# Antibody substitutions against a CHC2-type zinc finger

The target is a CHC2-type zinc finger domain-containing protein from Mucilaginibacter, and the sequence may cover just one domain. Its binding site spans strands, loops and a helical patch.

Target sequence: MSASHSLSPVQADLVRIVSKYVLLEESRRNLKGRCPFHKDQATSLMVSPEKNIFQCFGCGKGGGPVEFVMAIEHKTREEAIQMIAASHA

Starting antibody Fv: VH: QVQLVQSGAEVKKPGASVKVSCKASGYTFLLGLLHWVRQAPGQGLEWMGWISPFFGKSNYAQKVQGRVTMTADTSTSTAYMDLRSLRSDDTAVYYCARLDDITIENVWGQGTTVTVSS VL: DIVMTQTPLSLSVTPGQPASISCKSSQSLLDSVGYTELYWYLQKPGQPPQLLIYEASNRASGVPDRFSGSGSGTDFTLKISRVEAEDVGIYYCMQQLTNRPTFGQGTKVEIK

Predicted structure:
Amino acid sequence: MSASHSLSPVQADLVRIVSKYVLLEESRRNLKGRCPFHKDQATSLMVSPEKNIFQCFGCGKGGGPVEFVMAIEHKTREEAIQMIAASHA
Amino acid sequence: QVQLVQSGAEVKKPGASVKVSCKASGYTFLLGLLHWVRQAPGQGLEWMGWISPFFGKSNYAQKVQGRVTMTADTSTSTAYMDLRSLRSDDTAVYYCARLDDITIENVWGQGTTVTVSS
Amino acid sequence: DIVMTQTPLSLSVTPGQPASISCKSSQSLLDSVGYTELYWYLQKPGQPPQLLIYEASNRASGVPDRFSGSGSGTDFTLKISRVEAEDVGIYYCMQQLTNRPTFGQGTKVEIK
Repeated sequence: MSASHSLSPVQADLVRIVSKYVLLEESRRNLKGRCPFHKDQATSLMVSPEKNIFQCFGCGKGGGPVEFVMAIEHKTREEAIQMIAASHA
Repeated sequence: QVQLVQSGAEVKKPGASVKVSCKASGYTFLLGLLHWVRQAPGQGLEWMGWISPFFGKSNYAQKVQGRVTMTADTSTSTAYMDLRSLRSDDTAVYYCARLDDITIENVWGQGTTVTVSS
Repeated sequence: DIVMTQTPLSLSVTPGQPASISCKSSQSLLDSVGYTELYWYLQKPGQPPQLLIYEASNRASGVPDRFSGSGSGTDFTLKISRVEAEDVGIYYCMQQLTNRPTFGQGTKVEIK
């Protein structure tokens, strides 16, 4: 059994992951911040703790914890899963 | 096994409305944006807008702003594009598409032909 | 919106010969984390578009290695090393630097 079979990437806390890169502030039921994926002059990144997803309405990037790590760390899906698993070990 | 399945062809008169559906399967409907793109006969691809299914936000191309509404029903994983005040130049094949650049899962629906004629 | 300009708009190729399509964007497609947000699609007759190349130079899954993408900044090229009959269709470049994607006009590739 490989480490990838024991991973639950949708269970990883996206707020904690995103907070390593982005200062998040409360916005009603969500959190928002400056998108790290484009030259954001506003708070275009939105994070839902309830659904564990993010979406930037400035550049269009979005997804869950795995997709965020793929984009911010320049990793393949498998590499991102491994990074998330290592941080929970 | 990601799929986007669209509703069937429509024939409409000028001034009417059309509502095209796009059902997602094998795909987490809440992730990313769902785009709508149309193609008039013999013409290129024209982006119409997107819907963010969970957040309920949408953004429309200027050419259709004011005549289009894009919605999503997360309980059925189905998106809708409602185009009103139809004109003959709205005759096109309408596609829903996921253009996700992170996961490289590029998925297009089969297309819905809308014909607007008097 | 970012304007995408393709040349040529039509290309007639003898089977087995190479083809080259240019795409120019009105601004750089490099994003802030180092990805180039340029994509190539093929639309075969009667089909929806299918992805050929992502991020300027990477072939999508199942795309033959006779297709290659290159370029950076504002100037991009799709090359087909040896055109086959199944390559007939309309090729589009598309940008996704912003959440408002735009397409080139398309390049129709035909067999002589």

Binder residues are labelled HC (heavy chain) or LC (light chain), and unlabelled residues belong to the target. Numbering runs sequentially along each chain. The heavy chain meets Ile53, Gln55 and Phe57, the light chain meets Phe37 and His74, and both reach Lys61. All structures and binding effects here come from computation and would have to be checked by experiment.

## Trial 1: LC P101L

Q: LC Pro101, in CDR-L3, has no lasting contact with the target. What does leucine do here?

A: It is predicted to improve binding greatly, and this variant becomes the current lead. Leucine makes no lasting contact either, and HC Thr103 loses its packing against Glu67. The contacts do not explain the gain, though replacing a rigid proline may let the loop settle differently.

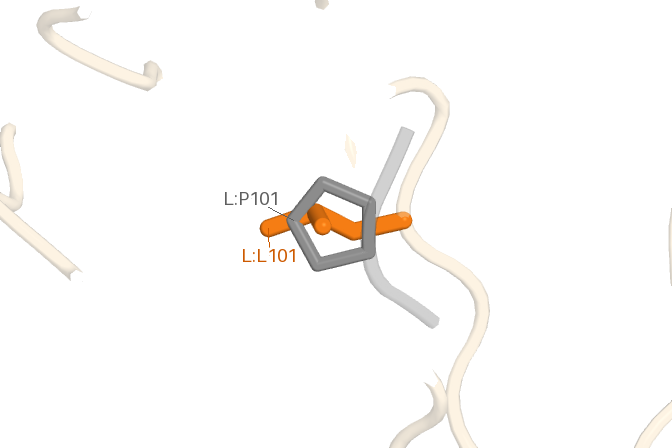
LC P101L has no target residue near enough to draw; close-ups show old side chains in gray, new ones in orange and target residues in blue. Here and below, any dashes link polar atoms that lie close in one sampled model; some don't hold up in repeat predictions, and the text doesn't count them.

## Trial 2: LC D31Y

Q: LC Asp31, in CDR-L1, grazes Phe37 and Lys61. How does tyrosine compare?

A: The substitution is expected to hurt badly. The complex cannot be modelled reliably, so any reason is tentative: the ring may be too bulky, or the negative charge near Lys61 may matter.

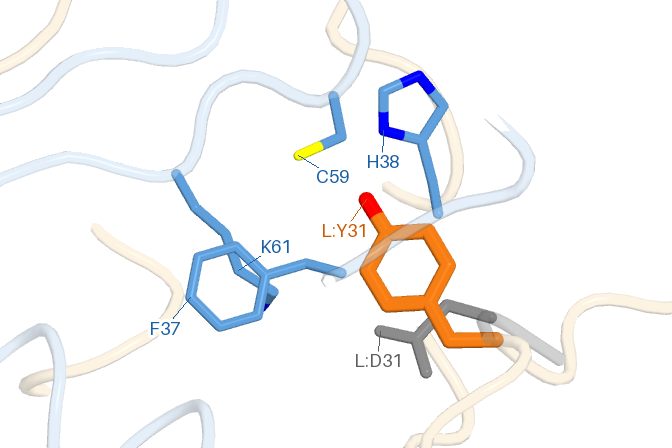
LC D31Y with target Phe37, His38, Cys59 and Lys61.

## Trial 3: HC L33F and HC S58T

Q: HC Leu33 (CDR-H1) rests against Gln55, while HC Ser58 (CDR-H2) has no regular target partner. What follows from enlarging both?

A: The pair is predicted to impair binding. HC Phe33 reaches Phe57 and Gly60 as well as Gln55, LC Asn99 gains contact with Gly58, and HC Thr58 stays unengaged. The added contacts do not explain the decline, and neither substitution can be singled out.

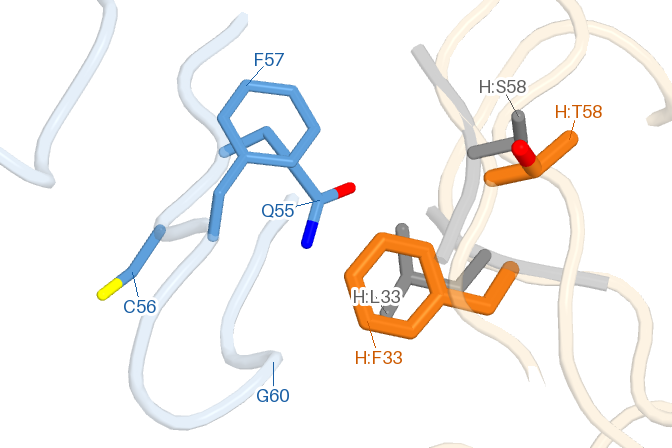
HC L33F and HC S58T with target Gln55, Cys56, Phe57 and Gly60.

## Trial 4: LC Y35F

Q: LC Tyr35, in CDR-L1, hydrogen-bonds to the Met70 and Ala71 backbone and lies against Ala71 and His74. What happens without its hydroxyl?

A: Predicted binding hardly moves, and the current lead stays. Phenylalanine keeps only the His74 packing. The lost hydrogen bonds may add little over bonds to water.

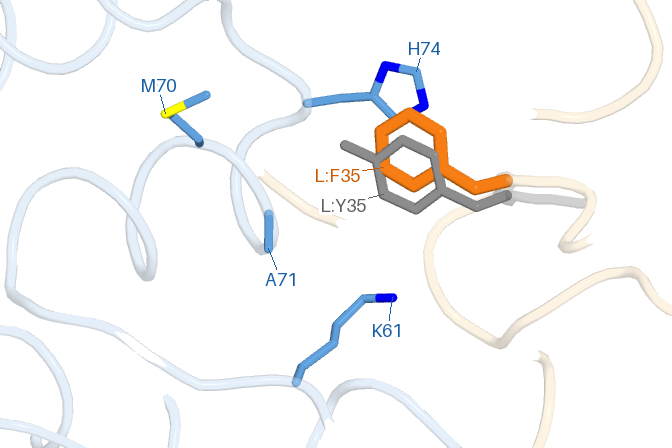
LC Y35F with target Lys61, Met70, Ala71 and His74.

## Trial 5: HC G32Q and HC D101E

Q: HC Gly32 (CDR-H1) brushes Gln55, and HC Asp101 (CDR-H3) forms a salt bridge with Lys61. What do longer side chains bring?

A: They are expected neither to help nor to hurt. HC Glu101 keeps the bridge, bonds to the Lys61 backbone and packs against Gly60 and Lys61. HC Gln32 only skims the target, and HC Leu31 loses Gly63. The cost of ordering flexible side chains may offset the new contacts.

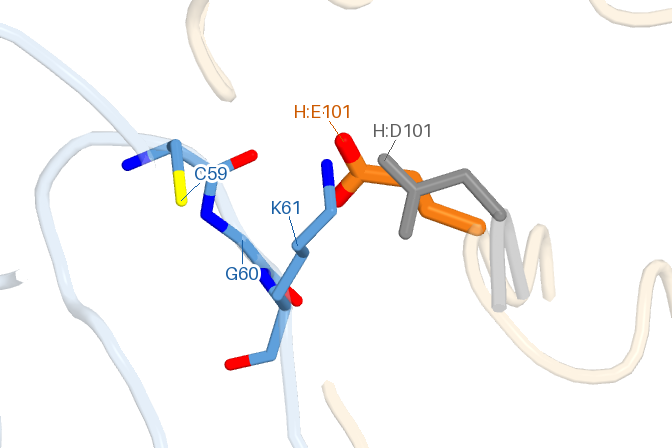
HC D101E with target Cys59, Gly60 and Lys61.

## Trial 6: HC L31H and HC D101T

Q: HC Leu31 (CDR-H1) sits against Ile53 and Gly63, and HC Asp101 pairs with the charge of Lys61. How do histidine and threonine fare?

A: Together they are predicted to improve binding, and both enter the current lead. HC His31 retains Ile53, HC Thr101 hydrogen-bonds to Lys61, and LC Asn99 gains packing with Gly58. A neutral partner for Lys61 may be cheaper to bury, but the credit cannot be divided between the substitutions.

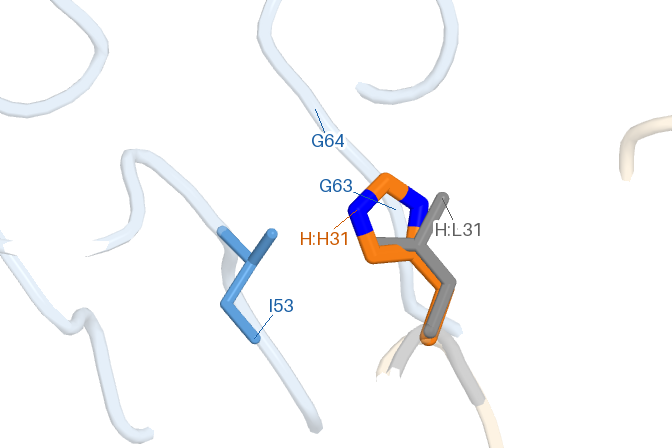
HC L31H with target Ile53, Gly63 and Gly64.

## Trial 7: HC I102M and LC S32N

Q: HC Ile102 (CDR-H3) nestles among Lys61, Glu67, Met70 and Ala71. LC Ser32 (CDR-L1) lies against Phe37 and His38 and bonds to the Phe37 and Lys39 backbone. What is the effect of methionine and asparagine?

A: This combination is predicted to impair binding severely. HC Met102 trades Met70 and Ala71 for Phe54 and Gly62, and LC Tyr35 loses its bond to Ala71. LC Asn32 keeps its Phe37 contacts and bonds to the backbone of His38 instead of Lys39. A poorer fit against the helix is plausible, though this trial alone cannot assign the cause.

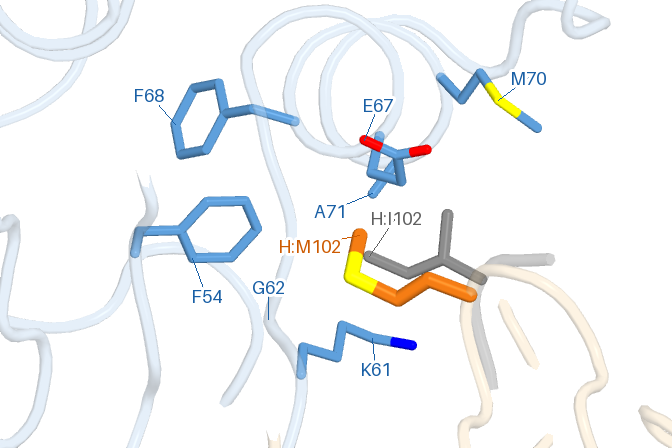
HC I102M with target Phe54, Lys61, Gly62, Glu67, Met70 and Ala71.

## Trial 8: HC T101S

Q: HC Thr101 hydrogen-bonds to Lys61. Does removing its methyl group matter?

A: Binding is expected to stay level, so threonine remains. Serine makes the same bond, suggesting that the methyl contributes little.

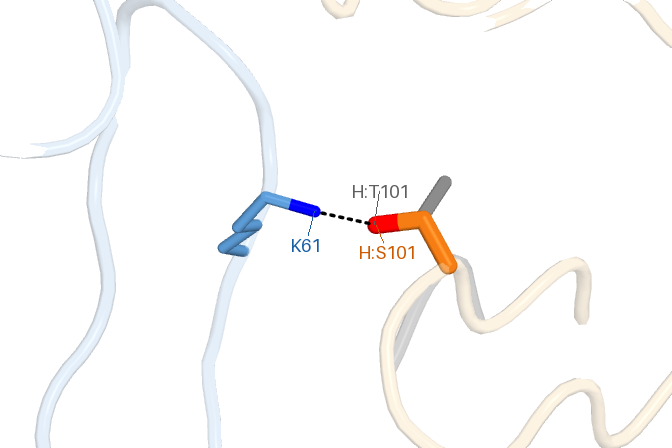
HC T101S with target Lys61.

## Trial 9: HC D100P and LC Y35H

Q: HC Asp100 (CDR-H3) just reaches Gly62, while LC Tyr35 engages Met70, Ala71 and His74. What do proline and histidine change?

A: Very little, in predicted binding. HC Pro100 has no persistent contact, and LC His35 only brushes His74. Losses elsewhere, including the bond from HC Thr101 to Lys61, may be balanced by new heavy-chain packing with Lys51, Phe54 and Gly60.

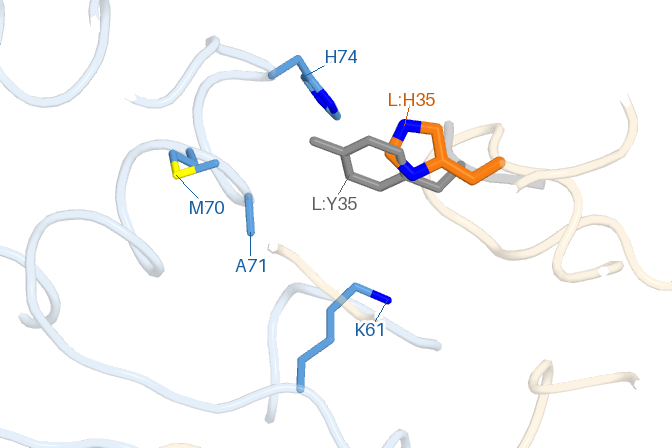
LC Y35H with target Lys61, Met70, Ala71 and His74.

## Trial 10: LC V33S

Q: LC Val33, in CDR-L1, leans on Phe37, and its backbone bonds to His74. How does a small polar residue compare?

A: The prediction is a tie. Serine keeps the backbone bond, but it and LC Ser32 both lose their hold on Phe37, while heavy-chain packing shifts. The valine side chain appears dispensable.

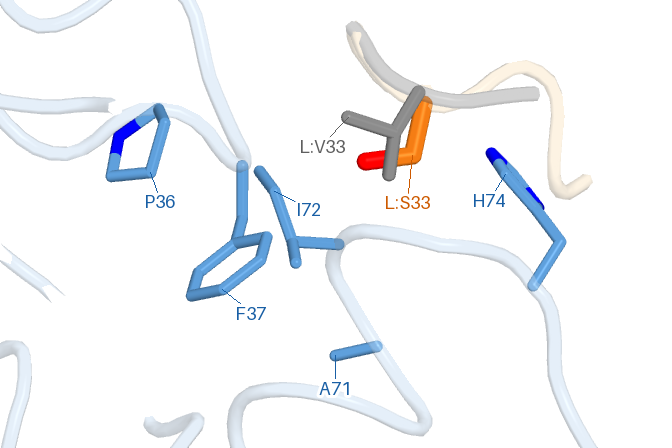
LC V33S with target Pro36, Phe37, Ala71, Ile72 and His74.

## Trial 11: HC L30M

Q: HC Leu30, in CDR-H1, makes glancing contact with Ile53. What does methionine offer?

A: No real change in binding is expected. It merely grazes Lys51 and Ile53, while HC Leu33 picks up Gly60. This position is probably too peripheral to distinguish similar nonpolar residues.

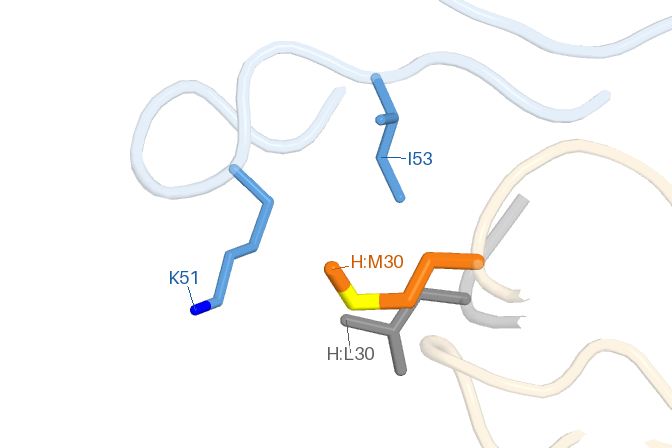
HC L30M with target Lys51 and Ile53.

## Trial 12: HC L33S and HC K57L

Q: HC Leu33 rests against Gln55, and HC Lys57 (CDR-H2) against Phe57. What if the first becomes polar and the second nonpolar?

A: Computed binding holds steady. HC Ser33 and HC Ser52 now hydrogen-bond to Gln55, which loses its bond to the HC Gly32 backbone. HC Leu57 still covers Phe57. Gln55 seems to accept polar partners as well as packing, and the lysine probably serves through its hydrocarbon stem.

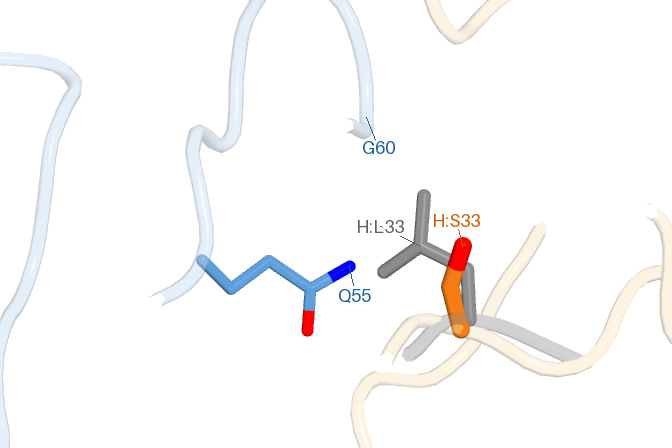
HC L33S with target Gln55 and Gly60.

## Trial 13: HC L33N and LC D31H

Q: HC Leu33 contacts Gln55, and LC Asp31 lightly meets Phe37 and Lys61. Where do asparagine and histidine leave the design?

A: The pair is expected to hurt. HC Asn33 only skims Gln55 and Gly60. LC His31 packs against Phe37 and His38 and bonds to the Phe37 backbone. Backbone bonds from HC Gly32 to Gln55 and from LC Ser32 to Phe37 disappear, so either substitution could be unsettling its loop.

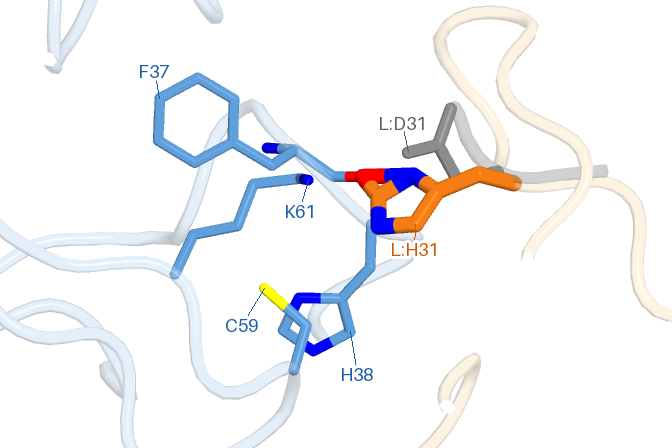
LC D31H with target Phe37, His38, Cys59 and Lys61.

## Trial 14: HC H31L and LC N99S

Q: HC His31 touches Ile53. LC Asn99 (CDR-L3) bonds to the Phe57 and Gly58 backbone and lies against Gly58 and Cys59. What comes of restoring leucine and introducing serine?

A: They are expected to help, and the current lead takes both. HC Leu31 keeps Ile53. LC Ser99 gives up the packing but retains the hydrogen bonds and adds a side-chain bond to the Gly58 backbone. A short hydroxyl side chain may suit this loop, although its effect is not isolated.

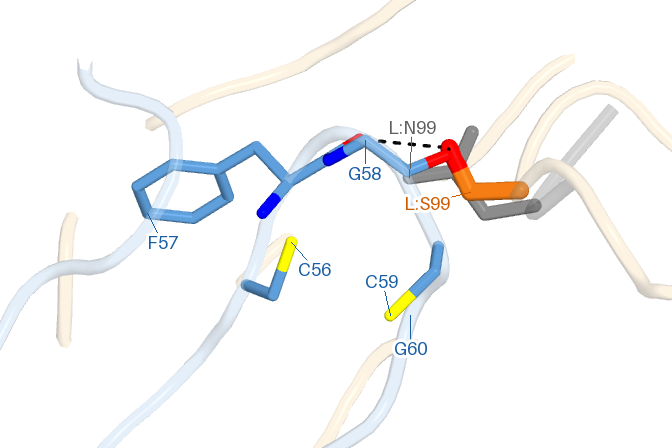
LC N99S with target Cys56, Phe57, Gly58, Cys59 and Gly60.

## Trial 15: HC F55R and LC G34I

Q: HC Phe55 (CDR-H2) contacts Asn30, Met46, Ser48, Ile53, Gln55 and Phe57, while LC Gly34 (CDR-L1) grazes His74. How do arginine and isoleucine perform?

A: They are predicted to impair binding. HC Arg55 keeps only the Phe57 packing and approaches the similarly charged Arg28. LC Ile34 packs against His74, but neighbouring light-chain bonds to His74 and Met70 vanish. Lost aromatic packing, repulsion and a disturbed CDR-L1 could each contribute.

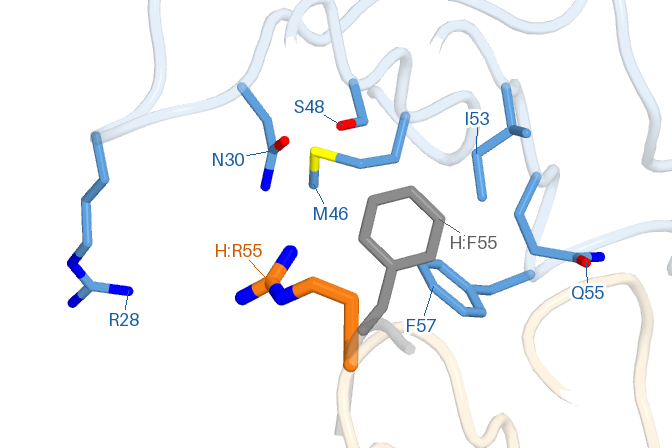
HC F55R with target Arg28, Asn30, Met46, Ser48, Ile53, Gln55 and Phe57.

## Trial 16: LC D31Y and LC Q96W

Q: LC Asp31 brushes Phe37 and Lys61, and LC Gln96 (CDR-L3) brushes Cys59. What happens with aromatic rings at both positions?

A: The substitutions are expected to hurt greatly. LC Tyr31 packs against Phe37, His38, Cys59 and Lys61, and LC Trp96 bonds to the Cys59 backbone, but LC Ser32 loses Phe37 and His38. Tyrosine may displace its neighbour. Given trial 2, it could account for the decline alone.

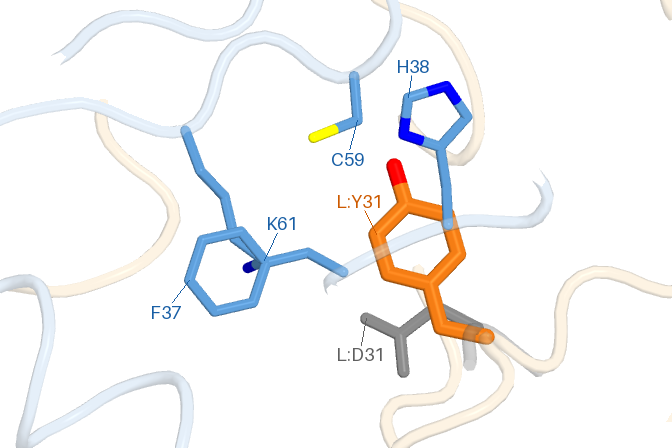
LC D31Y with target Phe37, His38, Cys59 and Lys61.

## Trial 17: LC S32N

Q: LC Ser32 engages Phe37, His38 and the Lys39 backbone. What does asparagine do by itself?

A: Predicted binding is essentially unchanged. LC Asn32 keeps the Phe37 backbone bond, packs along Phe37 to Lys39 and bonds to the His38 backbone. This points to HC I102M as the likely problem in trial 7, although the current lead has since changed.

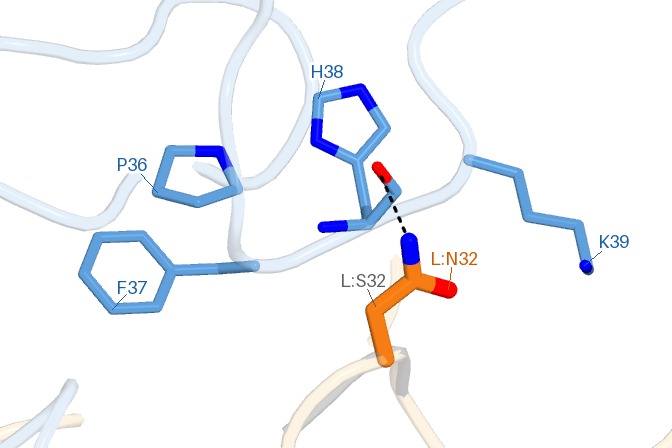
LC S32N with target Pro36, Phe37, His38 and Lys39.

## Trial 18: HC K57I and LC Y35N

Q: HC Lys57 lies along Phe57, and LC Tyr35 meets Met70, Ala71 and His74. How do isoleucine and asparagine compare?

A: The variant is predicted to bind about as well as the current lead. HC Ile57 preserves the Phe57 contact, LC Asn35 scarcely reaches His74, and HC Leu33 gains Gly60. Again, the tyrosine's contacts seem replaceable.

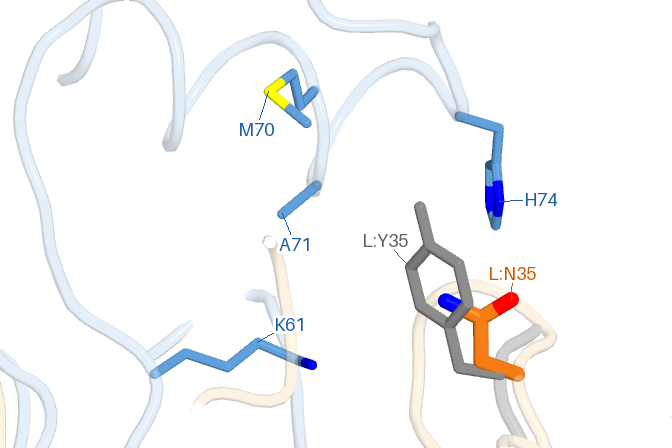
LC Y35N with target Lys61, Met70, Ala71 and His74.

## The design with HC D101T, LC N99S and LC P101L

The variant from trial 14 ranks highest, with a confidently modelled interface and far better predicted binding than the start. It carries HC D101T, LC N99S and LC P101L, with HC position 31 back to leucine.

Final sequence: VH: QVQLVQSGAEVKKPGASVKVSCKASGYTFLLGLLHWVRQAPGQGLEWMGWISPFFGKSNYAQKVQGRVTMTADTSTSTAYMDLRSLRSDDTAVYYCARLDTITIENVWGQGTTVTVSS VL: DIVMTQTPLSLSVTPGQPASISCKSSQSLLDSVGYTELYWYLQKPGQPPQLLIYEASNRASGVPDRFSGSGSGTDFTLKISRVEAEDVGIYYCMQQLTSRLTFGQGTKVEIK

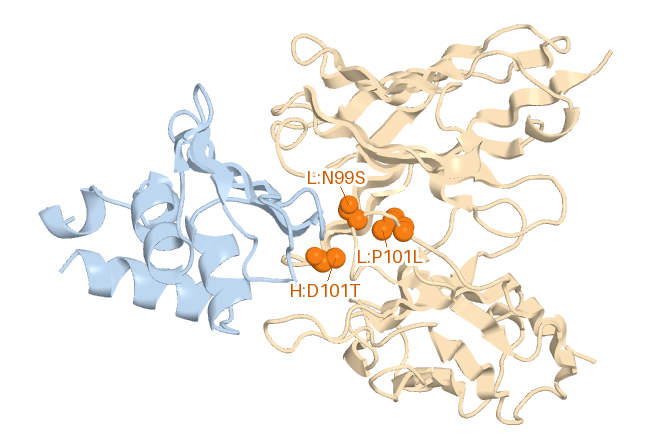
The whole final complex, with the target pale blue, the binder pale orange and side chains that differ from the start as orange spheres.

## What this target wants from a binder

The predictions favor nonpolar cover over Ile53 and Phe57, supplied by HC Leu31, HC Trp50, HC Phe54 and HC Phe55, and a branched HC Ile102 against the helix at Met70 and Ala71. Lys61 takes a salt bridge from LC Glu37 and a hydrogen bond from threonine or serine at HC position 101.

Exposed target backbone appears to suit small polar residues: serine or asparagine at LC position 32, and LC Ser99 beside Gly58. Leucine is strongly preferred over proline at LC position 101 despite having no steady contact. LC position 35 and HC position 57 tolerate several side chains.

The predictions argue against tyrosine at LC position 31 and probably methionine at HC position 102. With less certainty, since these appear only in pairs, they also disfavor histidine at LC position 31, isoleucine at LC position 34, phenylalanine or asparagine at HC position 33, and arginine at HC position 55, near Arg28. Overall, they favor side chains that preserve their neighbours' fit over those that simply touch more of the target.